Interface edits in a nanobody against KstR2

Target, the HTH-type transcriptional repressor KstR2 from Thermodesulfobacteriota: MANKNNTRELLLAVATELIYKKGYSGTSIRDVGMKAKMSNSLLYHYFKDKEDILFQIILAESQELLGRLLDIEKRVEDPLDRLKEMFTIHIGHGLKKQSKILVEELNWVTGKRKTTLNSYQQQIYGVYVRQLRSLTEEGRIQGVPPSVAAFSIFGMINWFYKWYKEGGALSTEEVSKALMKVAFYGLMGLEPNNGEV

Starting nanobody, numbered sequentially along the chain: ELQLVESGGGLVQAGGSLTVSCAASGRTFSTFSMGWSRQAPGKERELVAVIDFDGATEYADTVKGRFTISRDNAKNTLYLQMNSLKPEDTAMYYCAAMGWYPFGFEYWGQGTQVTVSG

Co-folded model of the target and the binder:
Amino acid sequence: MANKNNTRELLLAVATELIYKKGYSGTSIRDVGMKAKMSNSLLYHYFKDKEDILFQIILAESQELLGRLLDIEKRVEDPLDRLKEMFTIHIGHGLKKQSKILVEELNWVTGKRKTTLNSYQQQIYGVYVRQLRSLTEEGRIQGVPPSVAAFSIFGMINWFYKWYKEGGALSTEEVSKALMKVAFYGLMGLEPNNGEV
Amino acid sequence: ELQLVESGGGLVQAGGSLTVSCAASGRTFSTFSMGWSRQAPGKERELVAVIDFDGATEYADTVKGRFTISRDNAKNTLYLQMNSLKPEDTAMYYCAAMGWYPFGFEYWGQGTQVTVSG
Repeated sequence: MANKNNTRELLLAVATELIYKKGYSGTSIRDVGMKAKMSNSLLYHYFKDKEDILFQIILAESQELLGRLLDIEKRVEDPLDRLKEMFTIHIGHGLKKQSKILVEELNWVTGKRKTTLNSYQQQIYGVYVRQLRSLTEEGRIQGVPPSVAAFSIFGMINWFYKWYKEGGALSTEEVSKALMKVAFYGLMGLEPNNGEV
Repeated sequence: ELQLVESGGGLVQAGGSLTVSCAASGRTFSTFSMGWSRQAPGKERELVAVIDFDGATEYADTVKGRFTISRDNAKNTLYLQMNSLKPEDTAMYYCAAMGWYPFGFEYWGQGTQVTVSG
């Protein structure tokens, strides 16, 4: 028998695939069990209910992303260099089905589970906005509130998650570079002419 | 669901002080980043102050040094202390909370009117 952690991870991977293809509402616990070739009783050993499966998929993705962003903040000294690395890592998560599930299915999560996920989203925001505030204090960004700059960055990333398909005309690296140019030229340097903005 | 109710607005003389507050009800106030926006008649809405879930703050240049945002997580209450008020601070003041996946402020109160005369 697979050990408990391996079995749980297999079940989450199967559930991720099914939810990605059929949506949360179109997927049942029985579907997961049949695809994983496991009994319903084994599934309920790992997951309280269907919502718990969705919650754990999104939670694991949120924890992984936050951990990587916090590591960059510890390792990299300059806040602009931090933002560039953070943005690149965050865009790369767009290849993951878990990130697309988060964007599409989060509203099915309720109660304390939703509060837990919100705290991770706030922490991820916090990492970005700390860098933007540092840049503003240093005079390297002006004319844009740091919180609004952070919202704009997340807007670009979330929209990228919706439209990007691997194997298309552009790599994630090419898209990341293009999006960084839009974000950082707007934030760092271009002054509008009077009357043109 | 998070619900926000502002209070403490009113009429104040220029140079005076006023504190507005925002009572939050519903789920976990402490996990939300919060803010104050204002809108004067015929003007665009302006983000005035932000306080994050961890207490870090941000102010619009128009109010920096005069206004102080704070939060009391035990009372689920957000505050804006406004000092050295000017007639141009006259506006409807709105409490806001950041929503899921940070798309911006999603939850809004109905506002409290601050009028600065003189």

All structures and binding effects described here were computed, and would need experiments to confirm them.

1. The first mutant made two edits in the nanobody's CDR3, W100I and F103Q. In the starting design, the initial baseline, W100 lay against target L106, K114, L117 and N118, and F103 against target N158. In summary, the pair was a large predicted setback. No reliable binding pose emerged, so neither edit could be singled out.

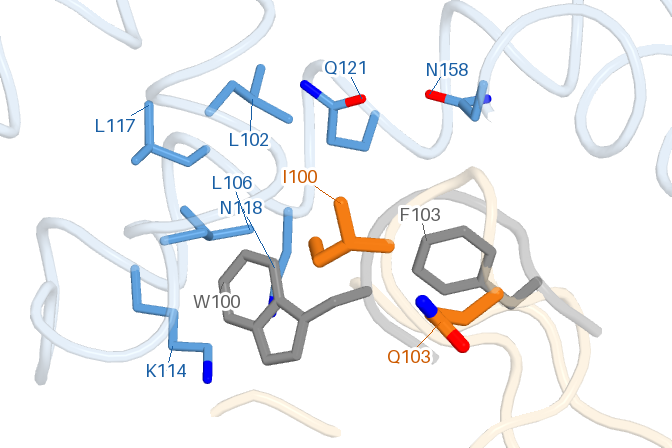
Nanobody edits W100I and F103Q near target L106, K114, N118 and N158, with old side chains gray, new ones orange and target residues blue. Throughout, dashed lines are the polar contacts of just the one model drawn; the discussion ignores those that don't recur across predictions.

2. D52A in CDR2 was paired with G104R in CDR3. D52 had rested on target Y125 and formed a salt bridge with R133, while G104 only grazed target F151. Against the baseline, this mutant was predicted to be far worse. It could not be placed with confidence. Losing the salt bridge or crowding the loop with arginine could each have been responsible.

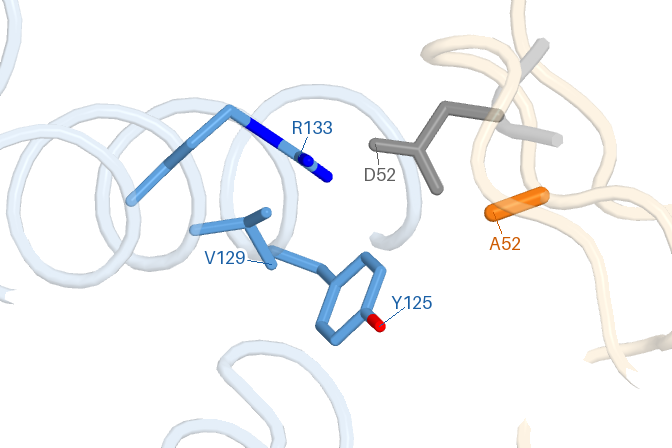
The D52A edit beside target Y125, V129 and R133.

3. A56F in CDR2 came with W100F. A56 had made marginal contact with target R133, and W100 had covered the target patch around L106 and K114. Predicted affinity worsened sharply. The mutant had no dependable pose, and keeping an aromatic ring at position 100 was not enough in this pairing.

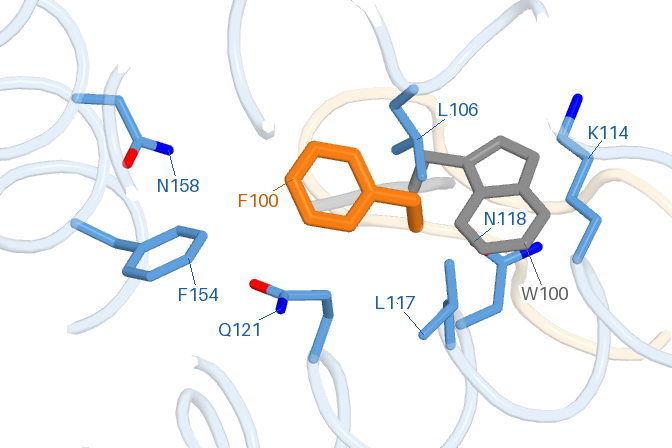
The W100F edit among target L106, K114, L117 and N118.

4. F53H and Y101S changed aromatic residues in CDR2 and CDR3. F53 had leaned on target Q122 and Q123, and Y101 on target L102, Q121 and N158. The computed result was a major setback. The new contacts were uncertain. Serine cannot fill the space of a tyrosine, which may have mattered, although the histidine could also have contributed.

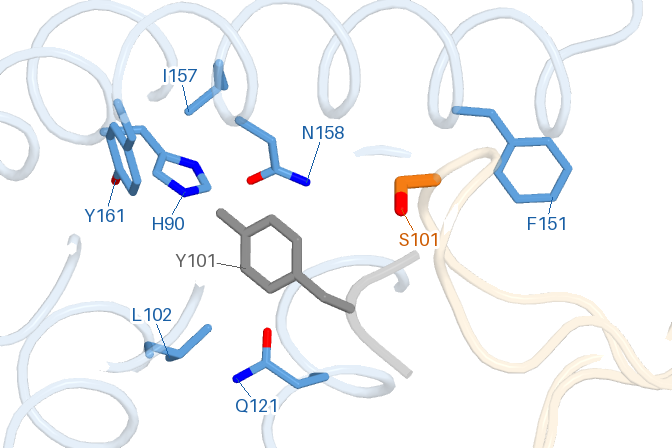
Y101S laid onto the earlier design's pose, near target L102, Q121 and N158.

5. W100I was tried alone, replacing the indole that met target L106, K114, L117 and N118 with a smaller, branched side chain. Compared with the baseline, modelled binding was worse. No convincing pose was found, suggesting that isoleucine could not stand in for tryptophan in the otherwise unchanged nanobody.

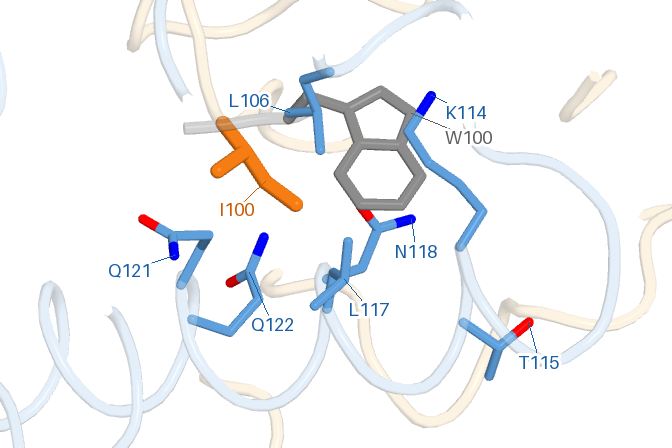
The W100I edit with target L106, K114, L117 and N118.

6. Y101N was combined with G104A. Y101 had contacted target L102, Q121 and N158, while G104 sat at the edge of target F151. Expected affinity fell steeply, and the binding geometry was unresolved. Loss of the tyrosine ring was again a plausible cause, though alanine might also have restricted a loop that needed glycine's flexibility.

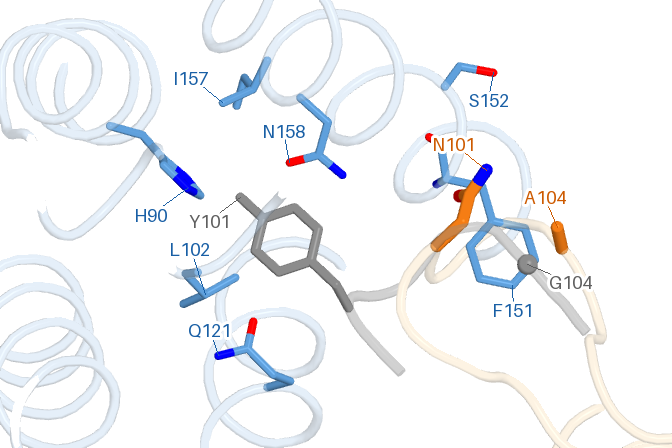
Y101N and G104A laid onto the earlier design's pose, near target L102, Q121, F151 and N158.

7. F32N changed a CDR1 residue that only brushed target N118 and Q122. The prediction amounted to a neutral change, and the starting design remained the baseline. N32 brushed the same residues, so the phenyl ring apparently contributed little there.

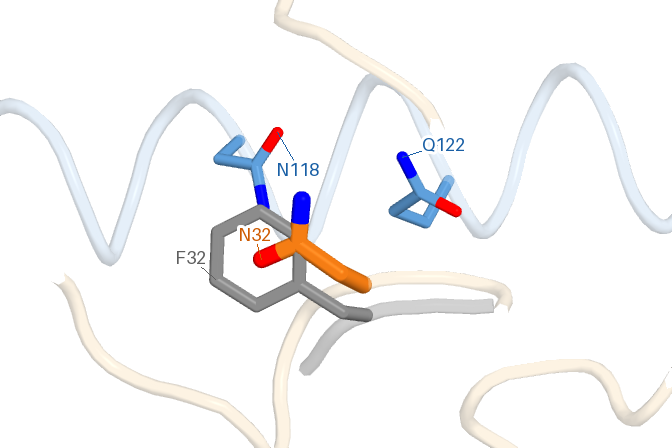
The F32N edit next to target N118 and Q122.

8. F32N and W100I were then made together. Both old residues had been near target N118, with F32 touching it lightly and W100 resting on it along with L106, K114 and L117. Relative to the baseline, predicted binding was better, and both edits were carried forward. N32 now hydrogen-bonded to target N118, while I100 lay against L106, K114 and N118. An edit that was neutral alone and one that was harmful alone had helped in combination. Perhaps the smaller residue at position 100 let the loops settle where the asparagine could reach its partner.

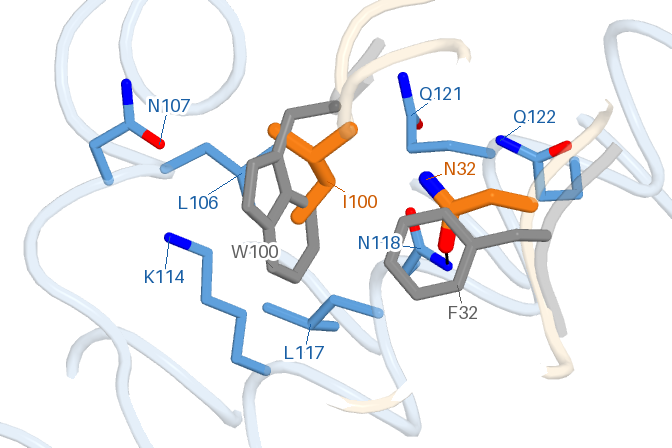
W100I and F32N around target L106, K114, N118 and Q122.

9. S33N in CDR1 was paired with P102S in CDR3. S33 had hydrogen-bonded to target Q122 through both backbone and side chain, and P102 had sat against target Y125 and F154. Overall, this was a large predicted setback. N33 still bonded to Q122 and also reached Y125, and S102 kept proline's neighbors, so the contacts did not explain the loss. Proline's rigidity may have been important to the loop.

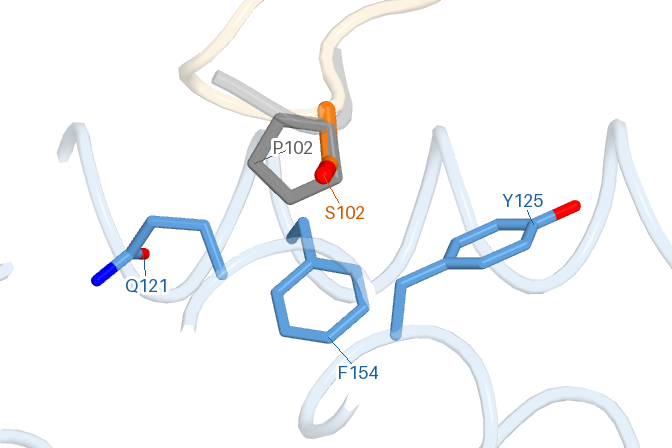
The P102S edit beside target Q121, Y125 and F154.

10. E58I in CDR2 came with Y101M. E58 had formed a salt bridge with target R133, contacted P146 and hydrogen-bonded to S147. In this baseline, Y101 hydrogen-bonded to the target backbone at L102, V103 and L106. The mutant was computed to bind far worse than the baseline and had no trustworthy pose. Neither nonpolar replacement could reproduce those polar interactions, a likely reason, though their separate costs were unknown.

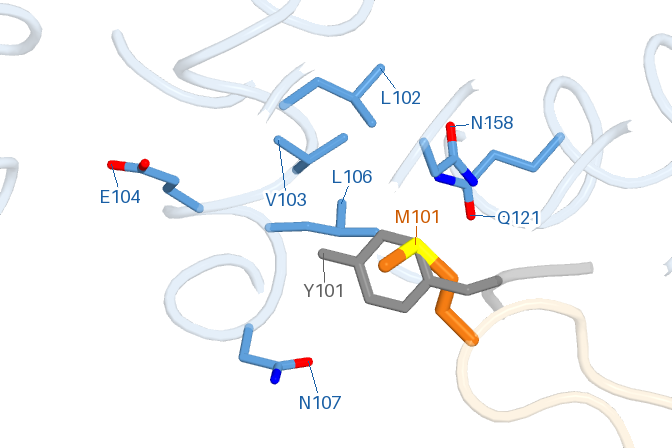
The Y101M edit near target L102, V103 and L106.

11. T31N altered a CDR1 residue that had hydrogen-bonded to target N118 through its backbone and side chain. Predicted affinity improved, and N31 joined the baseline. Yet N31 made only glancing contact with N118. The contacts did not account for this gain, a reminder that losing modelled hydrogen bonds need not hurt a design.

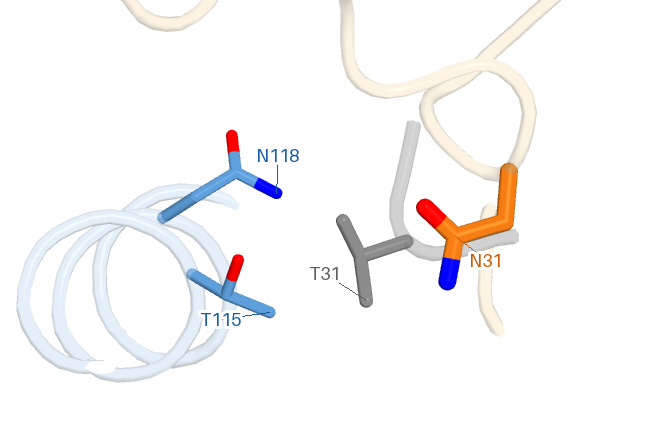
The T31N edit next to target T115 and N118.

12. S33T was combined with F103Q. At this stage, S33 bonded to target Q122 through its backbone alone, and F103 lay along target F154, G155 and N158. The pair was a predicted improvement and entered the baseline. T33 kept the backbone bond, added a side-chain bond to Q122 and touched Y125. Q103 stayed against F154 and hydrogen-bonded to N158. Both edits plausibly suited these amide-bearing target residues, but neither was isolated. F103Q had also been part of the unfavorable first mutant, so its value may depend on its surroundings.

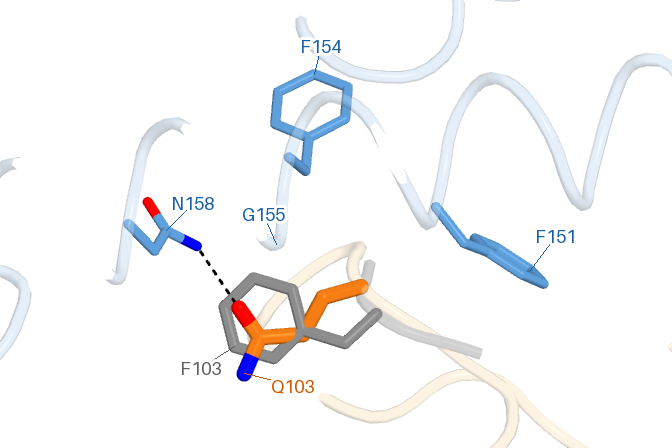
The F103Q edit among target F151, F154, G155 and N158.

13. Y101N and P102Y moved the tyrosine one place along CDR3. Y101 had bonded to the backbone of target L102 and V103 and rested on V103 and L106, while P102 met target Y125 and F154. Set against the baseline, modelled binding was far worse. N101 scarcely reached L106 and N158, and Y102 contacted Q121 and F154 but not Y125. Asparagine was probably too short for the backbone bonds, and removing proline may have added to the cost.

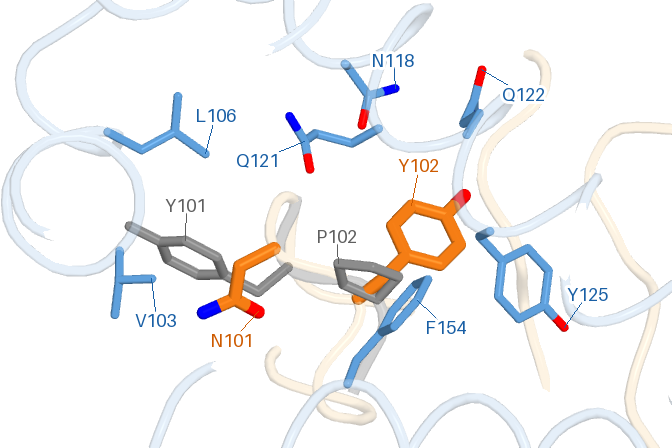
P102Y and Y101N near target V103, L106, Q121, Y125 and F154.

14. D52E lengthened the acid that paired with target R133, and F105L replaced the CDR3 ring that lay against target F151. Computed affinity dropped greatly, with no credible pose to inspect. Both edits were chemically conservative, suggesting that the reach of the acid, the aromatic contact or both had little tolerance for change.

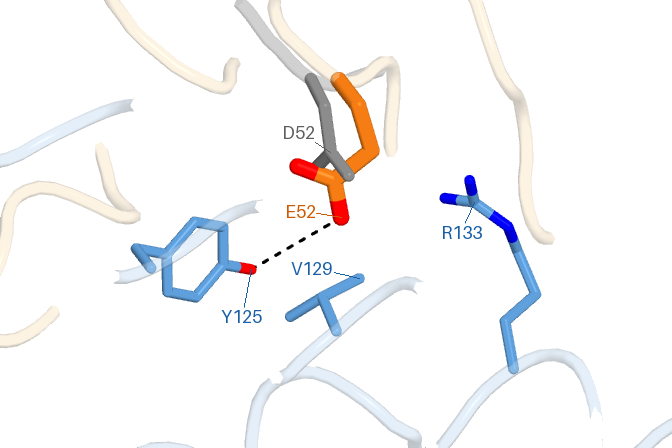
The D52E edit beside target Y125, V129 and R133.

15. E58D was paired with I100L. E58 had engaged target R133, P146 and S147, and I100 had touched target L106, K114 and N118. Taken together, the edits were a predicted setback. D58 kept the salt bridge and the P146 contact but lost S147. L100 retained isoleucine's partners, and the backbone of nanobody N31 gained a hydrogen bond to target Q122. The shorter acid's failure to reach S147 was the most visible explanation, although leucine's different shape could also have mattered.

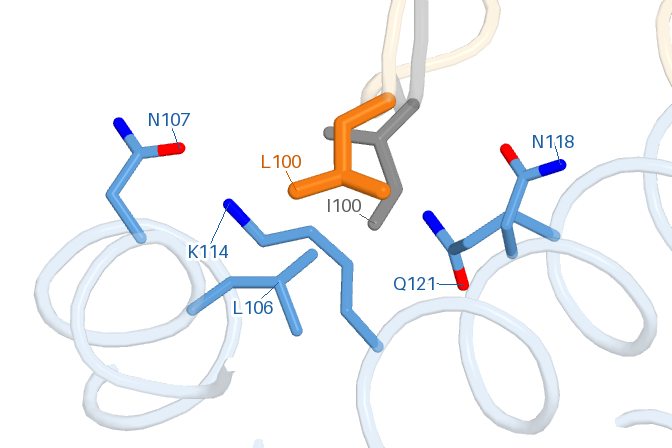
The I100L edit with target L106, K114 and N118.

16. N32F and Q103F restored two original phenylalanines. N32 had hydrogen-bonded to target N118, and Q103 to target N158 while resting on F154. Versus the baseline, predicted binding was far worse. F32 only skimmed N118 and Q122, and F103 lay along F154, G155 and N158. Losing the amide hydrogen bonds probably outweighed a new bond from the backbone of nanobody N31 to target N118.

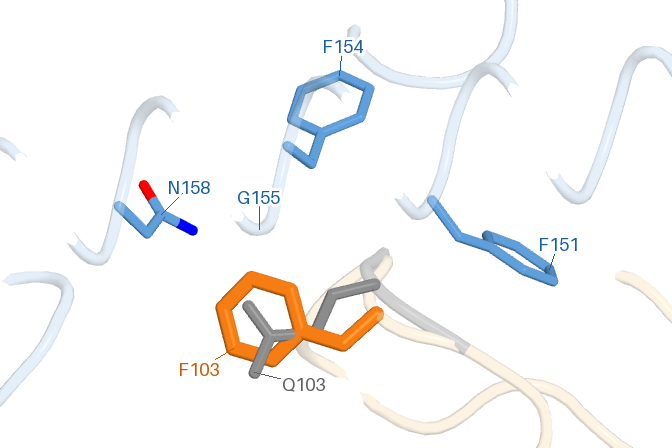
The Q103F edit among target F151, F154, G155 and N158.

17. N31I came with I100Q. N31 had lightly touched target Q122, and I100 had sat against target L106, K114 and N118. Expected affinity worsened. I31 remained peripheral, while Q100 contacted L106 and N107 and hydrogen-bonded to K114, but no longer rested on N118. Nanobody N32 also lost its bond to N118. This fitted the idea that positions 32 and 100 were coupled, though an effect of N31I could not be excluded.

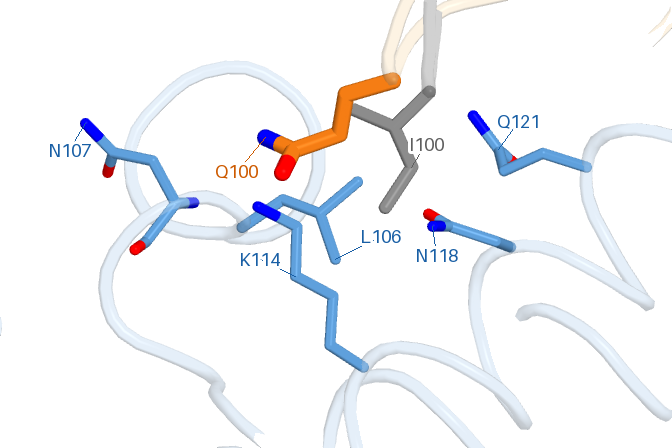
The I100Q edit near target L106, N107, K114 and N118.

The best design overall was mutant 12, carrying T31N, F32N, S33T, W100I and F103Q. It was predicted to bind far better than the starting nanobody, with moderate confidence in the modelled interface.

Final sequence: ELQLVESGGGLVQAGGSLTVSCAASGRTFSNNTMGWSRQAPGKERELVAVIDFDGATEYADTVKGRFTISRDNAKNTLYLQMNSLKPEDTAMYYCAAMGIYPQGFEYWGQGTQVTVSG

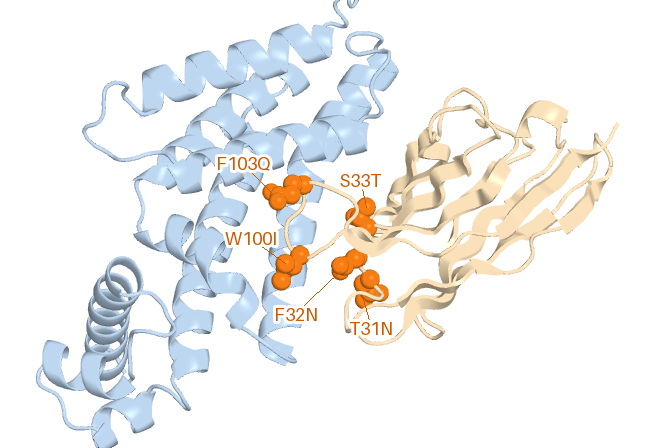
The whole final complex, with the target pale blue, the nanobody pale orange and side chains that differ from the start as orange spheres.

For this largely helical surface of KstR2, the predictions favored a binder with acids of particular lengths in CDR2: D52 and E58 paired with target R133, and the glutamate also reached S147. In CDR1 they favored compact polar residues, with N32 bonding to target N118 and T33 to Q122, beside the nanobody's F53. N31 was preferred to threonine for reasons the contacts did not reveal.

In CDR3, the favored design placed I100 against target L106, K114 and N118, a choice that helped only alongside N32. Y101 reached the target backbone at L102 and V103, and Q103 offered an amide to target N158. The nonpolar M98, P102 and F105 covered the target's aromatic Y125, F151 and F154, although M98 was never varied.

The predictions disfavored mutants that removed or resized either acid, replaced Y101 or P102, or separated I100 from N32. Most of that evidence came from paired edits, so it supported these residues more firmly as a set than one by one.